The target is the putative pterin-4-alpha-carbinolamine dehydratase of Rhodopseudomonas palustris.

Target sequence: MVERLTGRERQQALQSIAGWREVEGRDAIARSFVFTDFNEAFGFMTRVALVAEKADHHPEWRNVYKTVEVVLTTHDAGGVTRRDIDLAAAMNAIAGQFGVA

Starting binder sequence: MEVLSDAIVAEADGRRYAFFAFRNDGRLVLRVEELDPDDPDDGDIVARLHLTRLAPGRYAVEVASAKGEPSEELLREAVRAAEEALR

Structure prediction before any mutation:
Amino acid sequence: MVERLTGRERQQALQSIAGWREVEGRDAIARSFVFTDFNEAFGFMTRVALVAEKADHHPEWRNVYKTVEVVLTTHDAGGVTRRDIDLAAAMNAIAGQFGVA
Amino acid sequence: MEVLSDAIVAEADGRRYAFFAFRNDGRLVLRVEELDPDDPDDGDIVARLHLTRLAPGRYAVEVASAKGEPSEELLREAVRAAEEALR
């Protein structure tokens, strides 16, 4: 079982994922990604889906037009784990392929 | 988010706490962890506080989440930690 990140380890992990924020009222992180159009937003989601399935770790997310809103947490751990940090980093990298920093 | 500090350790109510400061969408947030007596990196998250600076040394504190009602002593230490993190 992957444990919830706390302390200095958590602070260091959060520094590594630009654009993400801690969610108010839950142990979770979130980011909104805005693309040029729906095609890019959907393409982002399909690329993330492949990574998520391989990692067996999936986001809470929604898409409206060119915007994808993402929340990451590990329910079984009761909060943010290394798995959430890793997926957040992968999402940032995929978004960067579309020119979204 | 913008990380503002490493652990800022204080005691309140006979317990040790670490405060971790960051800005979350421009808002000053402290994540509060109650520490294992032997390790400041081995804590349990007990509260998240939102602080708004009203004046130097004076803050409005909103409890965003907590495992119980934070004591007045803990909240005073949180204000001191916020001041330290902003320096």
């Amino acid at each position: 079982m992957v444990e919830r990140l706390t302390g200095r380890e958590r602070q260091q992990a959060l520094q590594s994922i630009a654009g993400w924020r801690e969610v108010e009222g839950r142990d979770a992180i979130a980011r909104s990604f805005v693309f040029t159009d729906f095609n890019e937003a959907f393409g982002f989601m399909t690329r993330v889906a492949l990574v998520a399935e391989k990692a067996d770790h999936h986001p809470e997310w929604r898409n409206v037009y060119k915007t994808v809103e993402v929340v990451l947490t590990t329910h079984d751990a009761g909060g943010v784990t290394r798995r959430d940090i890793d997926l957040a980093a992968a999402m940032n990298a995929i978004a960067g392929q579309f020119g979204v920093a | 988010m913008e990380v503002l500090s490493d652990a800022i350790v204080a005691e309140a109510d006979g317990r040790r706490y670490a405060f971790f400061a960051f800005r979350n969408d421009g808002r000053l947030v402290l994540r509060v962890e109650e520490l294992d007596p032997d390790d400041p990196d081995d804590g349990d998250i007990v509260a998240r506080l939102h602080l708004t600076r009203l004046a130097p040394g004076r803050y409005a504190v909103e409890v965003a989440s907590a495992k119980g009602e934070p004591s007045e002593e803990l909240l005073r230490e949180a204000v001191r930690a916020a001041e330290e993190a902003l320096r």

All structures and effects on binding described here are computed predictions, not measurements.

The binder's Ala21, on strand 2, only grazes the target's Gln11. What would you expect glutamine in place of Ala21 to do to binding, if anything?

Result: It is predicted to weaken binding, so the starting design remains the parent, the best design so far. The variant cannot be placed reliably on the target. The longer side chain may not fit here, though no contacts are available to confirm that.

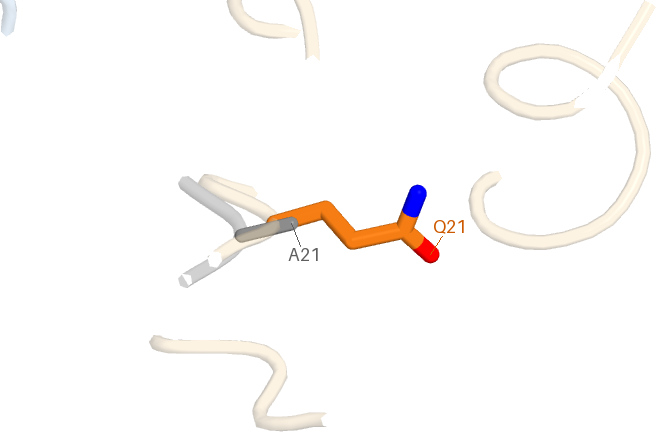
Glutamine in place of Ala21, with the old side chain gray and the new one orange; target residues, blue in close-ups, are too distant to appear. Dashes in these pictures mark polar contacts in a single prediction; the discussion ignores those that don't recur across predictions.

Imagine a binder that differs from the parent only by tyrosine in place of Arg48. This strand 4 arginine forms a salt bridge with the target's Glu22 but lies near its Arg10. How would affinity compare?

Result: Predicted affinity is higher, and this variant becomes the parent. Tyr48 hydrogen-bonds to the target's Glu22 and rests against both Glu22 and Glu24, while the binder's Ser65 gains a hydrogen bond to the backbone of target Gly25. Tyrosine probably relieves repulsion between positive charges while keeping a polar link and adding a broad contact surface.

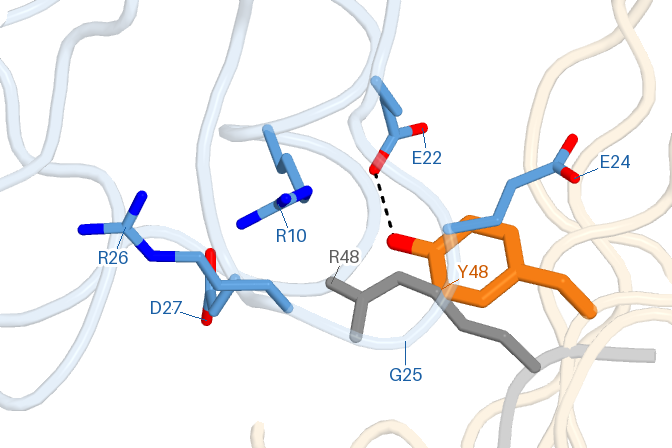
Tyrosine in place of Arg48, with target Arg10, Glu22 and Glu24 through Asp27.

Also on strand 4, the binder's His50 lies against the target's Glu24 and hydrogen-bonds to it. Would arginine in place of His50 strengthen the grip?

Result: No, predicted binding stays roughly where it was, and the parent is kept. Arg50 still touches target Glu24 and now forms a salt bridge with it, apparently trading one polar contact for another of similar value.

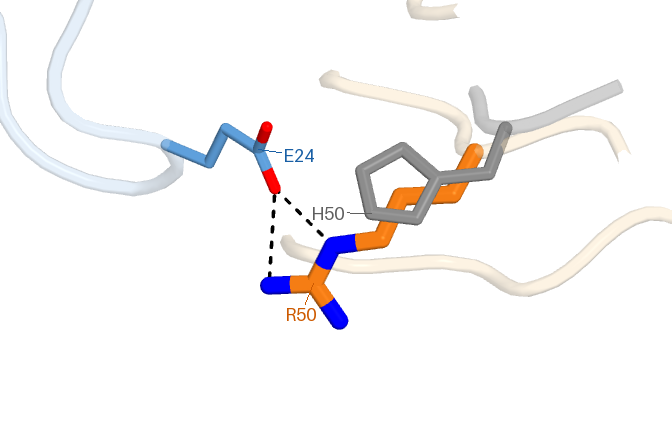
Arginine in place of His50, beside target Glu24.

The binder's Arg31, on strand 3, forms a salt bridge with the target's Glu22, hydrogen-bonds to its Gln11 and presses against its like-charged Arg10. Could serine in place of Arg31 weaken the interaction?

Result: Yes, it is predicted to weaken it greatly, and the parent stands. No dependable bound arrangement emerges. Serine is probably too short to span these partners, whose attraction seems to outweigh the repulsion from target Arg10.

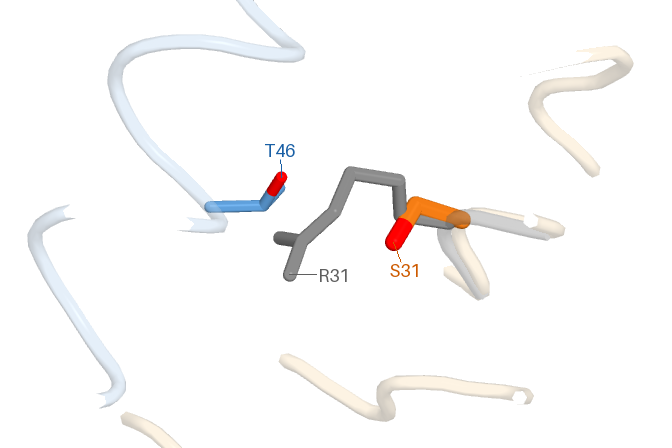
Serine in place of Arg31, with the parent overlaid on the variant's pose and target Thr46 shown.

The binder's Asn24, on strand 2, rests against the target's Arg21. With lysine in place of Asn24, does the binder gain or lose affinity?

Result: It loses predicted affinity, so Asn24 stays. Lys24 forms a salt bridge with target Glu24 but brings a positive charge near target Arg21. The binder's Met1 also loses its contact with target Leu14 and its backbone hydrogen bond to target Trp20. These costs may exceed the value of the bridge.

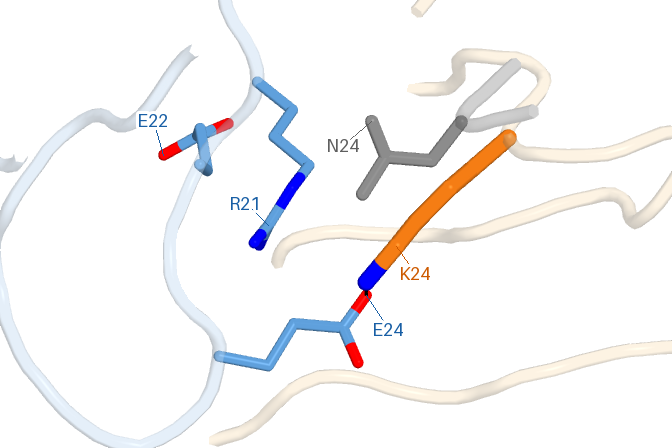
Lysine in place of Asn24, with target Arg21, Glu22 and Glu24.

The binder's Gly43, on strand 4, makes only glancing contact with the target's Arg4 and Thr6. What would you expect from glutamine in place of Gly43?

Result: Essentially no change is predicted, and the parent is retained. Gln43 makes a backbone hydrogen bond with target Arg4, but the binder's Asp44 loses its salt bridge to that residue and its Glu33 no longer rests on target Thr6. Gains and losses plausibly cancel.

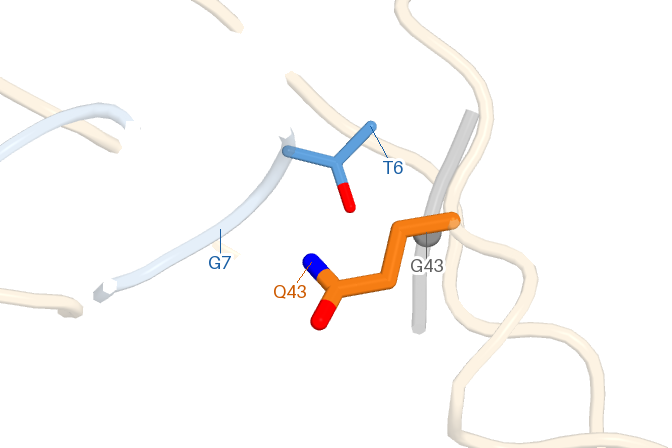
Glutamine in place of Gly43, near target Thr6 and Gly7.

Imagine three mutations together: tyrosine in place of Phe20, tryptophan in place of Tyr48 and glutamine in place of Arg87. Phe20, on strand 2, lies against the target's Gly7, Arg8 and Gln11; Tyr48 engages target Glu22 and Glu24; the terminal Arg87 has no lasting target contact. How would affinity compare?

Result: Predicted affinity is lower, and none of the mutations is kept. Tyr20 adds a hydrogen bond to the backbone of target Arg8, and Gln87 stays out of contact. Trp48 lies against target Glu24, Gly25 and Asp27 but gives up Glu22. That loss is a plausible cause, though this round does not isolate it.

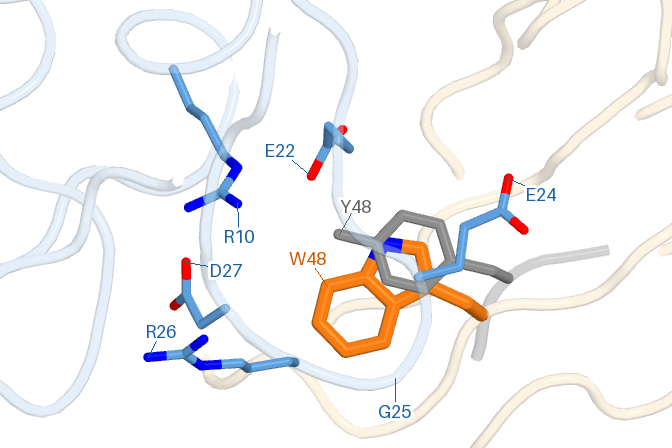
Tryptophan in place of Tyr48, with target Arg10, Glu22 and Glu24 through Asp27.

Would tyrosine in place of Phe20 alone, at the binder's contact with target Gly7, Arg8 and Gln11, strengthen the grip?

Result: No, modelled binding is about the same, and Phe20 stays. Tyr20 keeps all three contacts and hydrogen-bonds to the backbone of target Arg8, to no net benefit. This points to the other mutations, more plausibly Trp48, as the source of the previous round's loss.

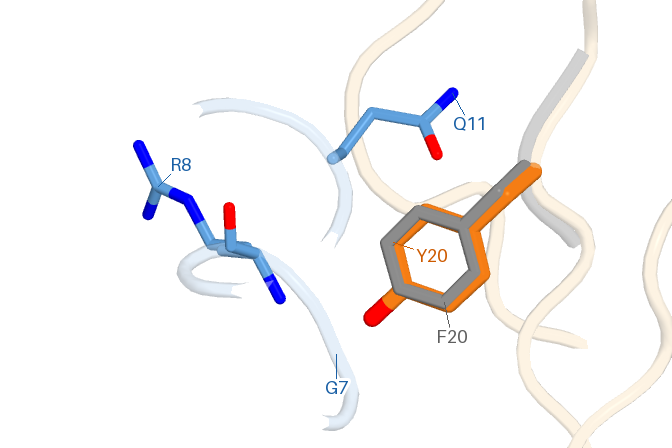
Tyrosine in place of Phe20, with target Gly7, Arg8 and Gln11.

The binder's Val3, in its opening loop, touches the target's Gln11 and Gln15. Its Arg31 engages target Arg10, Gln11 and Glu22, and its His50 meets target Glu24. Could leucine in place of Val3, valine in place of Arg31 and arginine in place of His50 together weaken the interaction?

Result: Yes, a large weakening is predicted, with no trustworthy placement on the target, and the parent stands. Removing Arg31 is the leading suspect, since serine there is also very damaging and Arg50 alone is neutral. A contribution from Leu3 cannot be excluded.

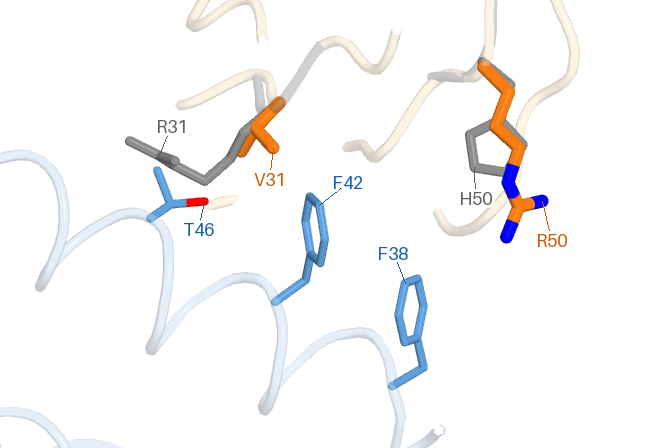
Valine in place of Arg31 and arginine in place of His50, with the parent overlaid on the variant's pose and target Phe38, Phe42 and Thr46 shown.

Consider asparagine in place of Val3, the binder residue resting against Gln11 and Gln15 on the target's helix. Does this variant gain or lose affinity?

Result: It gains predicted affinity and becomes the parent. Asn3 keeps both contacts and adds hydrogen bonds to target Gln15 and the backbone of target Gln11. A small amide seems to suit this polar surface, although contacts also shift elsewhere.

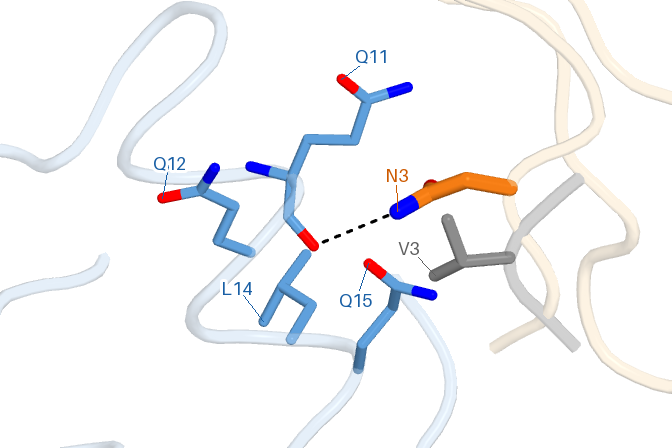
Asparagine in place of Val3, with target Gln11, Gln12, Leu14 and Gln15.

The binder's Met1 nestles among the target's Leu14, Trp20, Arg21 and Glu22. Its loop residue Asp41 brushes target Thr6, and its Tyr48 engages target Glu22 and Glu24. What would you expect from combining aspartate in place of Met1, threonine in place of Asp41 and histidine in place of Tyr48?

Result: Binding is predicted to be much weaker, so the parent is kept. The modelled complex is too uncertain to assign contacts. Aspartate would put a negative charge against a partly hydrophobic patch near target Glu22, and histidine may not reproduce tyrosine's contacts, but the effects cannot be separated.

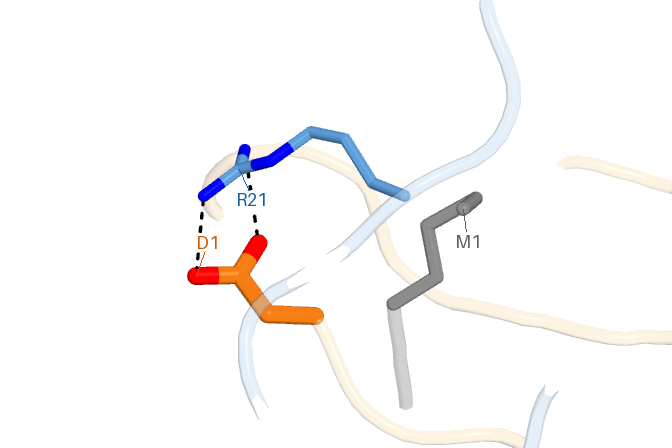
Aspartate in place of Met1, with the parent overlaid on the variant's pose and target Arg21 shown.

Imagine only tyrosine in place of His50, the binder residue that touches and hydrogen-bonds to the target's Glu24. How would affinity compare with the parent's?

Result: Predicted affinity is far lower, and His50 stays. No reliable binding mode is found, so contacts cannot explain the loss. Since flexible arginine is tolerated here, the larger rigid ring may be hard to accommodate.

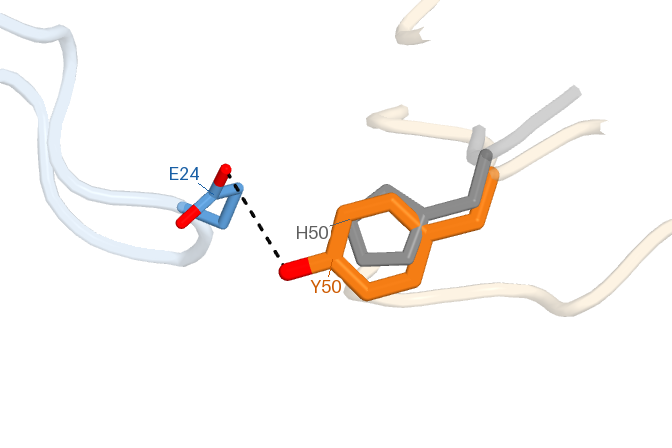
Tyrosine in place of His50, beside target Glu24.

The binder's Asn3 hydrogen-bonds to the target's Gln11 and Gln15, while its Phe19 and Leu28, on strands 2 and 3, have no persistent target contact. Would valine in place of Asn3, methionine in place of Phe19 and proline in place of Leu28 together strengthen the grip?

Result: Yes, predicted binding strengthens, and all three pass into the new parent. Val3 touches only target Gln15, while Met19 and Pro28 make no steady contact. The binder's Arg31 gains a hydrogen bond to target Gln11. Because Val3 undoes an earlier improvement, the benefit probably comes from one or both of the other mutations, perhaps through the binder's fold. The contacts do not settle how.

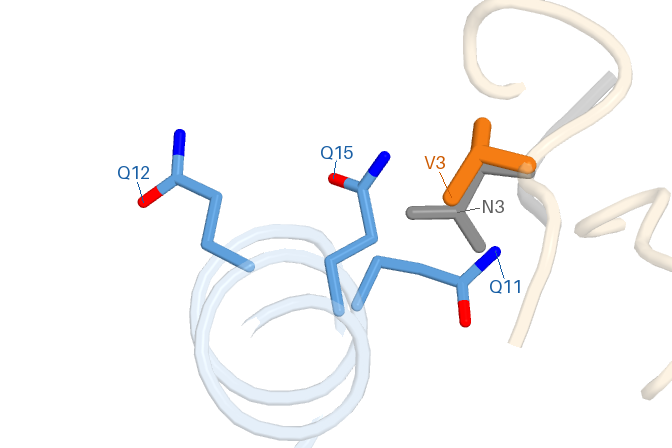
Valine in place of Asn3, with target Gln11, Gln12 and Gln15.

In this parent, Phe20 lies against the target's Gly7 and Gln11. Could tyrosine in place of Phe20 weaken the interaction now?

Result: Unlikely; predicted binding stays similar, and the parent is unchanged. Tyr20 preserves both contacts, suggesting that the ring does the work and the hydroxyl matters little.

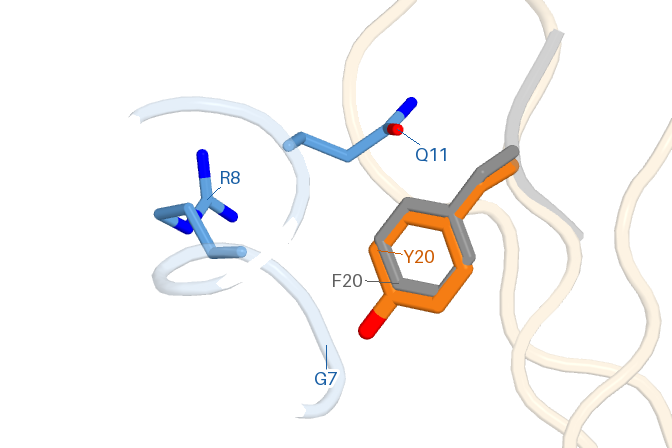
Tyrosine in place of Phe20, next to target Gly7, Arg8 and Gln11.

With isoleucine in place of Phe20, at the same contact with target Gly7 and Gln11, does the binder gain or lose affinity?

Result: It loses predicted affinity, and the mutation is dropped. Ile20 reaches target Gln11 but not Gly7, and the binder's Arg31 loses its hydrogen bond to that glutamine. Glycine leaves the target's backbone exposed, and a flat ring probably covers it better than a branched chain.

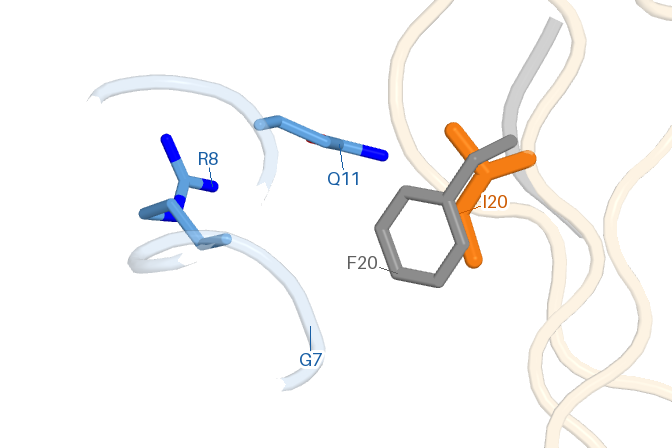
Isoleucine in place of Phe20, with target Gly7, Arg8 and Gln11.

What would you expect from serine in place of Phe20, which puts a small polar group opposite the target's Gly7 and Gln11?

Result: Weaker binding is predicted, so Phe20 remains. Ser20 also keeps target Gln11 and loses Gly7, and new polar contacts elsewhere do not compensate. Both nonaromatic replacements thus support the inference that this position needs a ring.

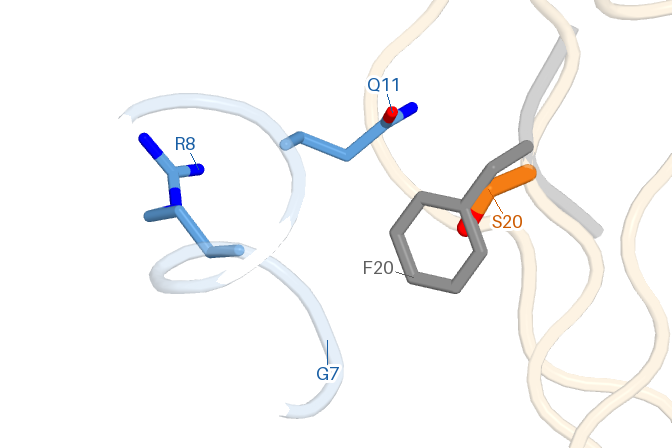
Serine in place of Phe20, with target Gly7, Arg8 and Gln11.

The binder's Val29, on strand 3, just skims the target's Glu24. Imagine arginine in place of Val29. How would affinity compare?

Result: Computed affinity is lower, and the parent is kept. Arg29 forms a salt bridge with target Glu24, while the binder's Asp25 loses contact with target Arg21. The contacts do not clearly explain the decline; valine's preference for strands may matter more than the added charge pair.

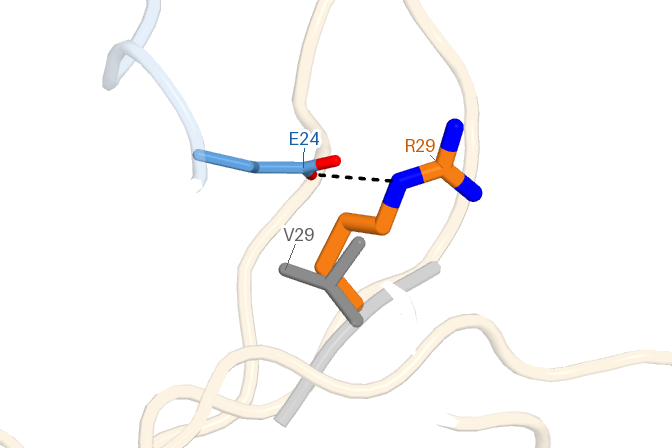
Arginine in place of Val29, beside target Glu24.

The binder's Val29 grazes the target's Glu24, its His50 hydrogen-bonds to that residue, and its Ser65, on strand 5, hydrogen-bonds to the backbone of target Gly25. Would asparagine in place of Val29, arginine in place of His50 and threonine in place of Ser65 strengthen the grip?

Result: No, the predicted grip weakens, and none is carried forward. Asn29 hardly reaches target Glu24, Arg50 forms a salt bridge with it, and Thr65 keeps the hydrogen bond while touching target Glu24 and Gly25. However, the binder's Asn24 and Arg31 no longer lie snugly against target Glu22. That may be the cost, though no single mutation can be blamed.

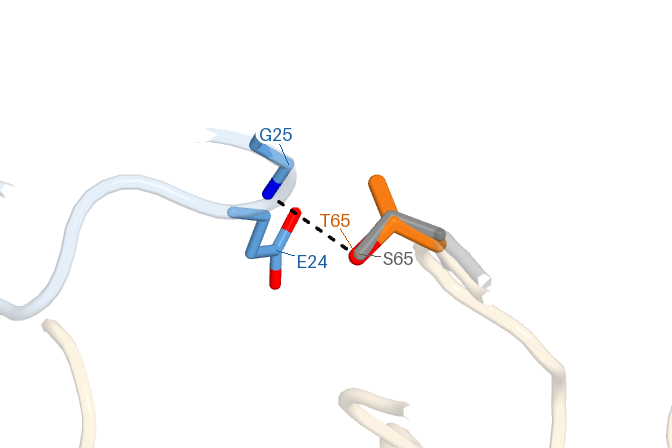
Threonine in place of Ser65, with target Glu24 and Gly25.

Could arginine in place of His50 alone weaken the interaction in this parent, where the histidine touches and hydrogen-bonds to target Glu24?

Result: Unlikely; computed binding stays similar, and His50 is retained. A salt bridge to target Glu24 again replaces the hydrogen bond. The previous round's loss therefore more likely involves Asn29, Thr65 or the combination.

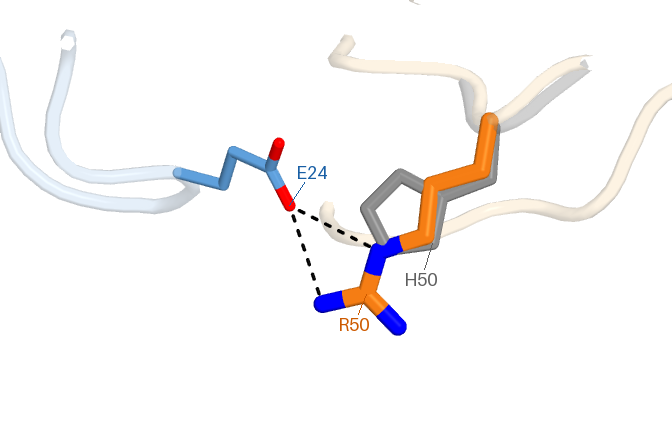
Arginine in place of His50, next to target Glu24.

The best design overall carries tyrosine in place of Arg48, methionine in place of Phe19 and proline in place of Leu28, with position 3 back at valine. It is predicted to bind far better than the starting design, with a confidently modelled interface.

Final binder sequence: MEVLSDAIVAEADGRRYAMFAFRNDGRPVLRVEELDPDDPDDGDIVAYLHLTRLAPGRYAVEVASAKGEPSEELLREAVRAAEEALR

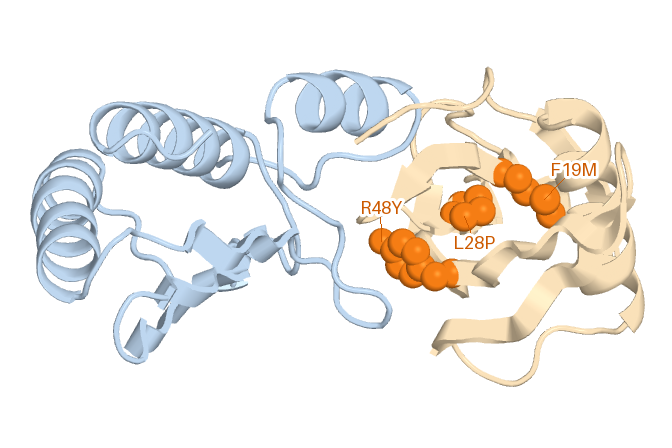
The final complex, with the target pale blue, the binder pale orange and side chains that differ from the start as orange spheres.

The predictions favor a binder that engages both the target's loop from Arg21 to Gly25 and its stretch from Gly7 to Gln15. Target Glu22 appears central. The binder's Arg31 links it to target Gln11 with a long, positive side chain, and its Tyr48 offers a ring and a hydrogen bond without repelling target Arg10. Binder position 20 does best with phenylalanine or tyrosine over target Gly7, and position 50 with histidine or arginine against target Glu24.

The predictions also favor keeping the binder's Met1 against target Leu14, although it is never changed alone, along with its neutral Asn24 and its Val29. Asparagine at binder position 3 helps when tried alone, and Met19 and Pro28 appear to help indirectly, with their separate shares unknown. Changes to avoid in the binder are shortening Arg31, removing the ring at 20, and introducing glutamine at 21, lysine at 24, arginine at 29 or tyrosine at 50. Salt bridges to target Glu24 form from three different positions, yet none improves predicted binding.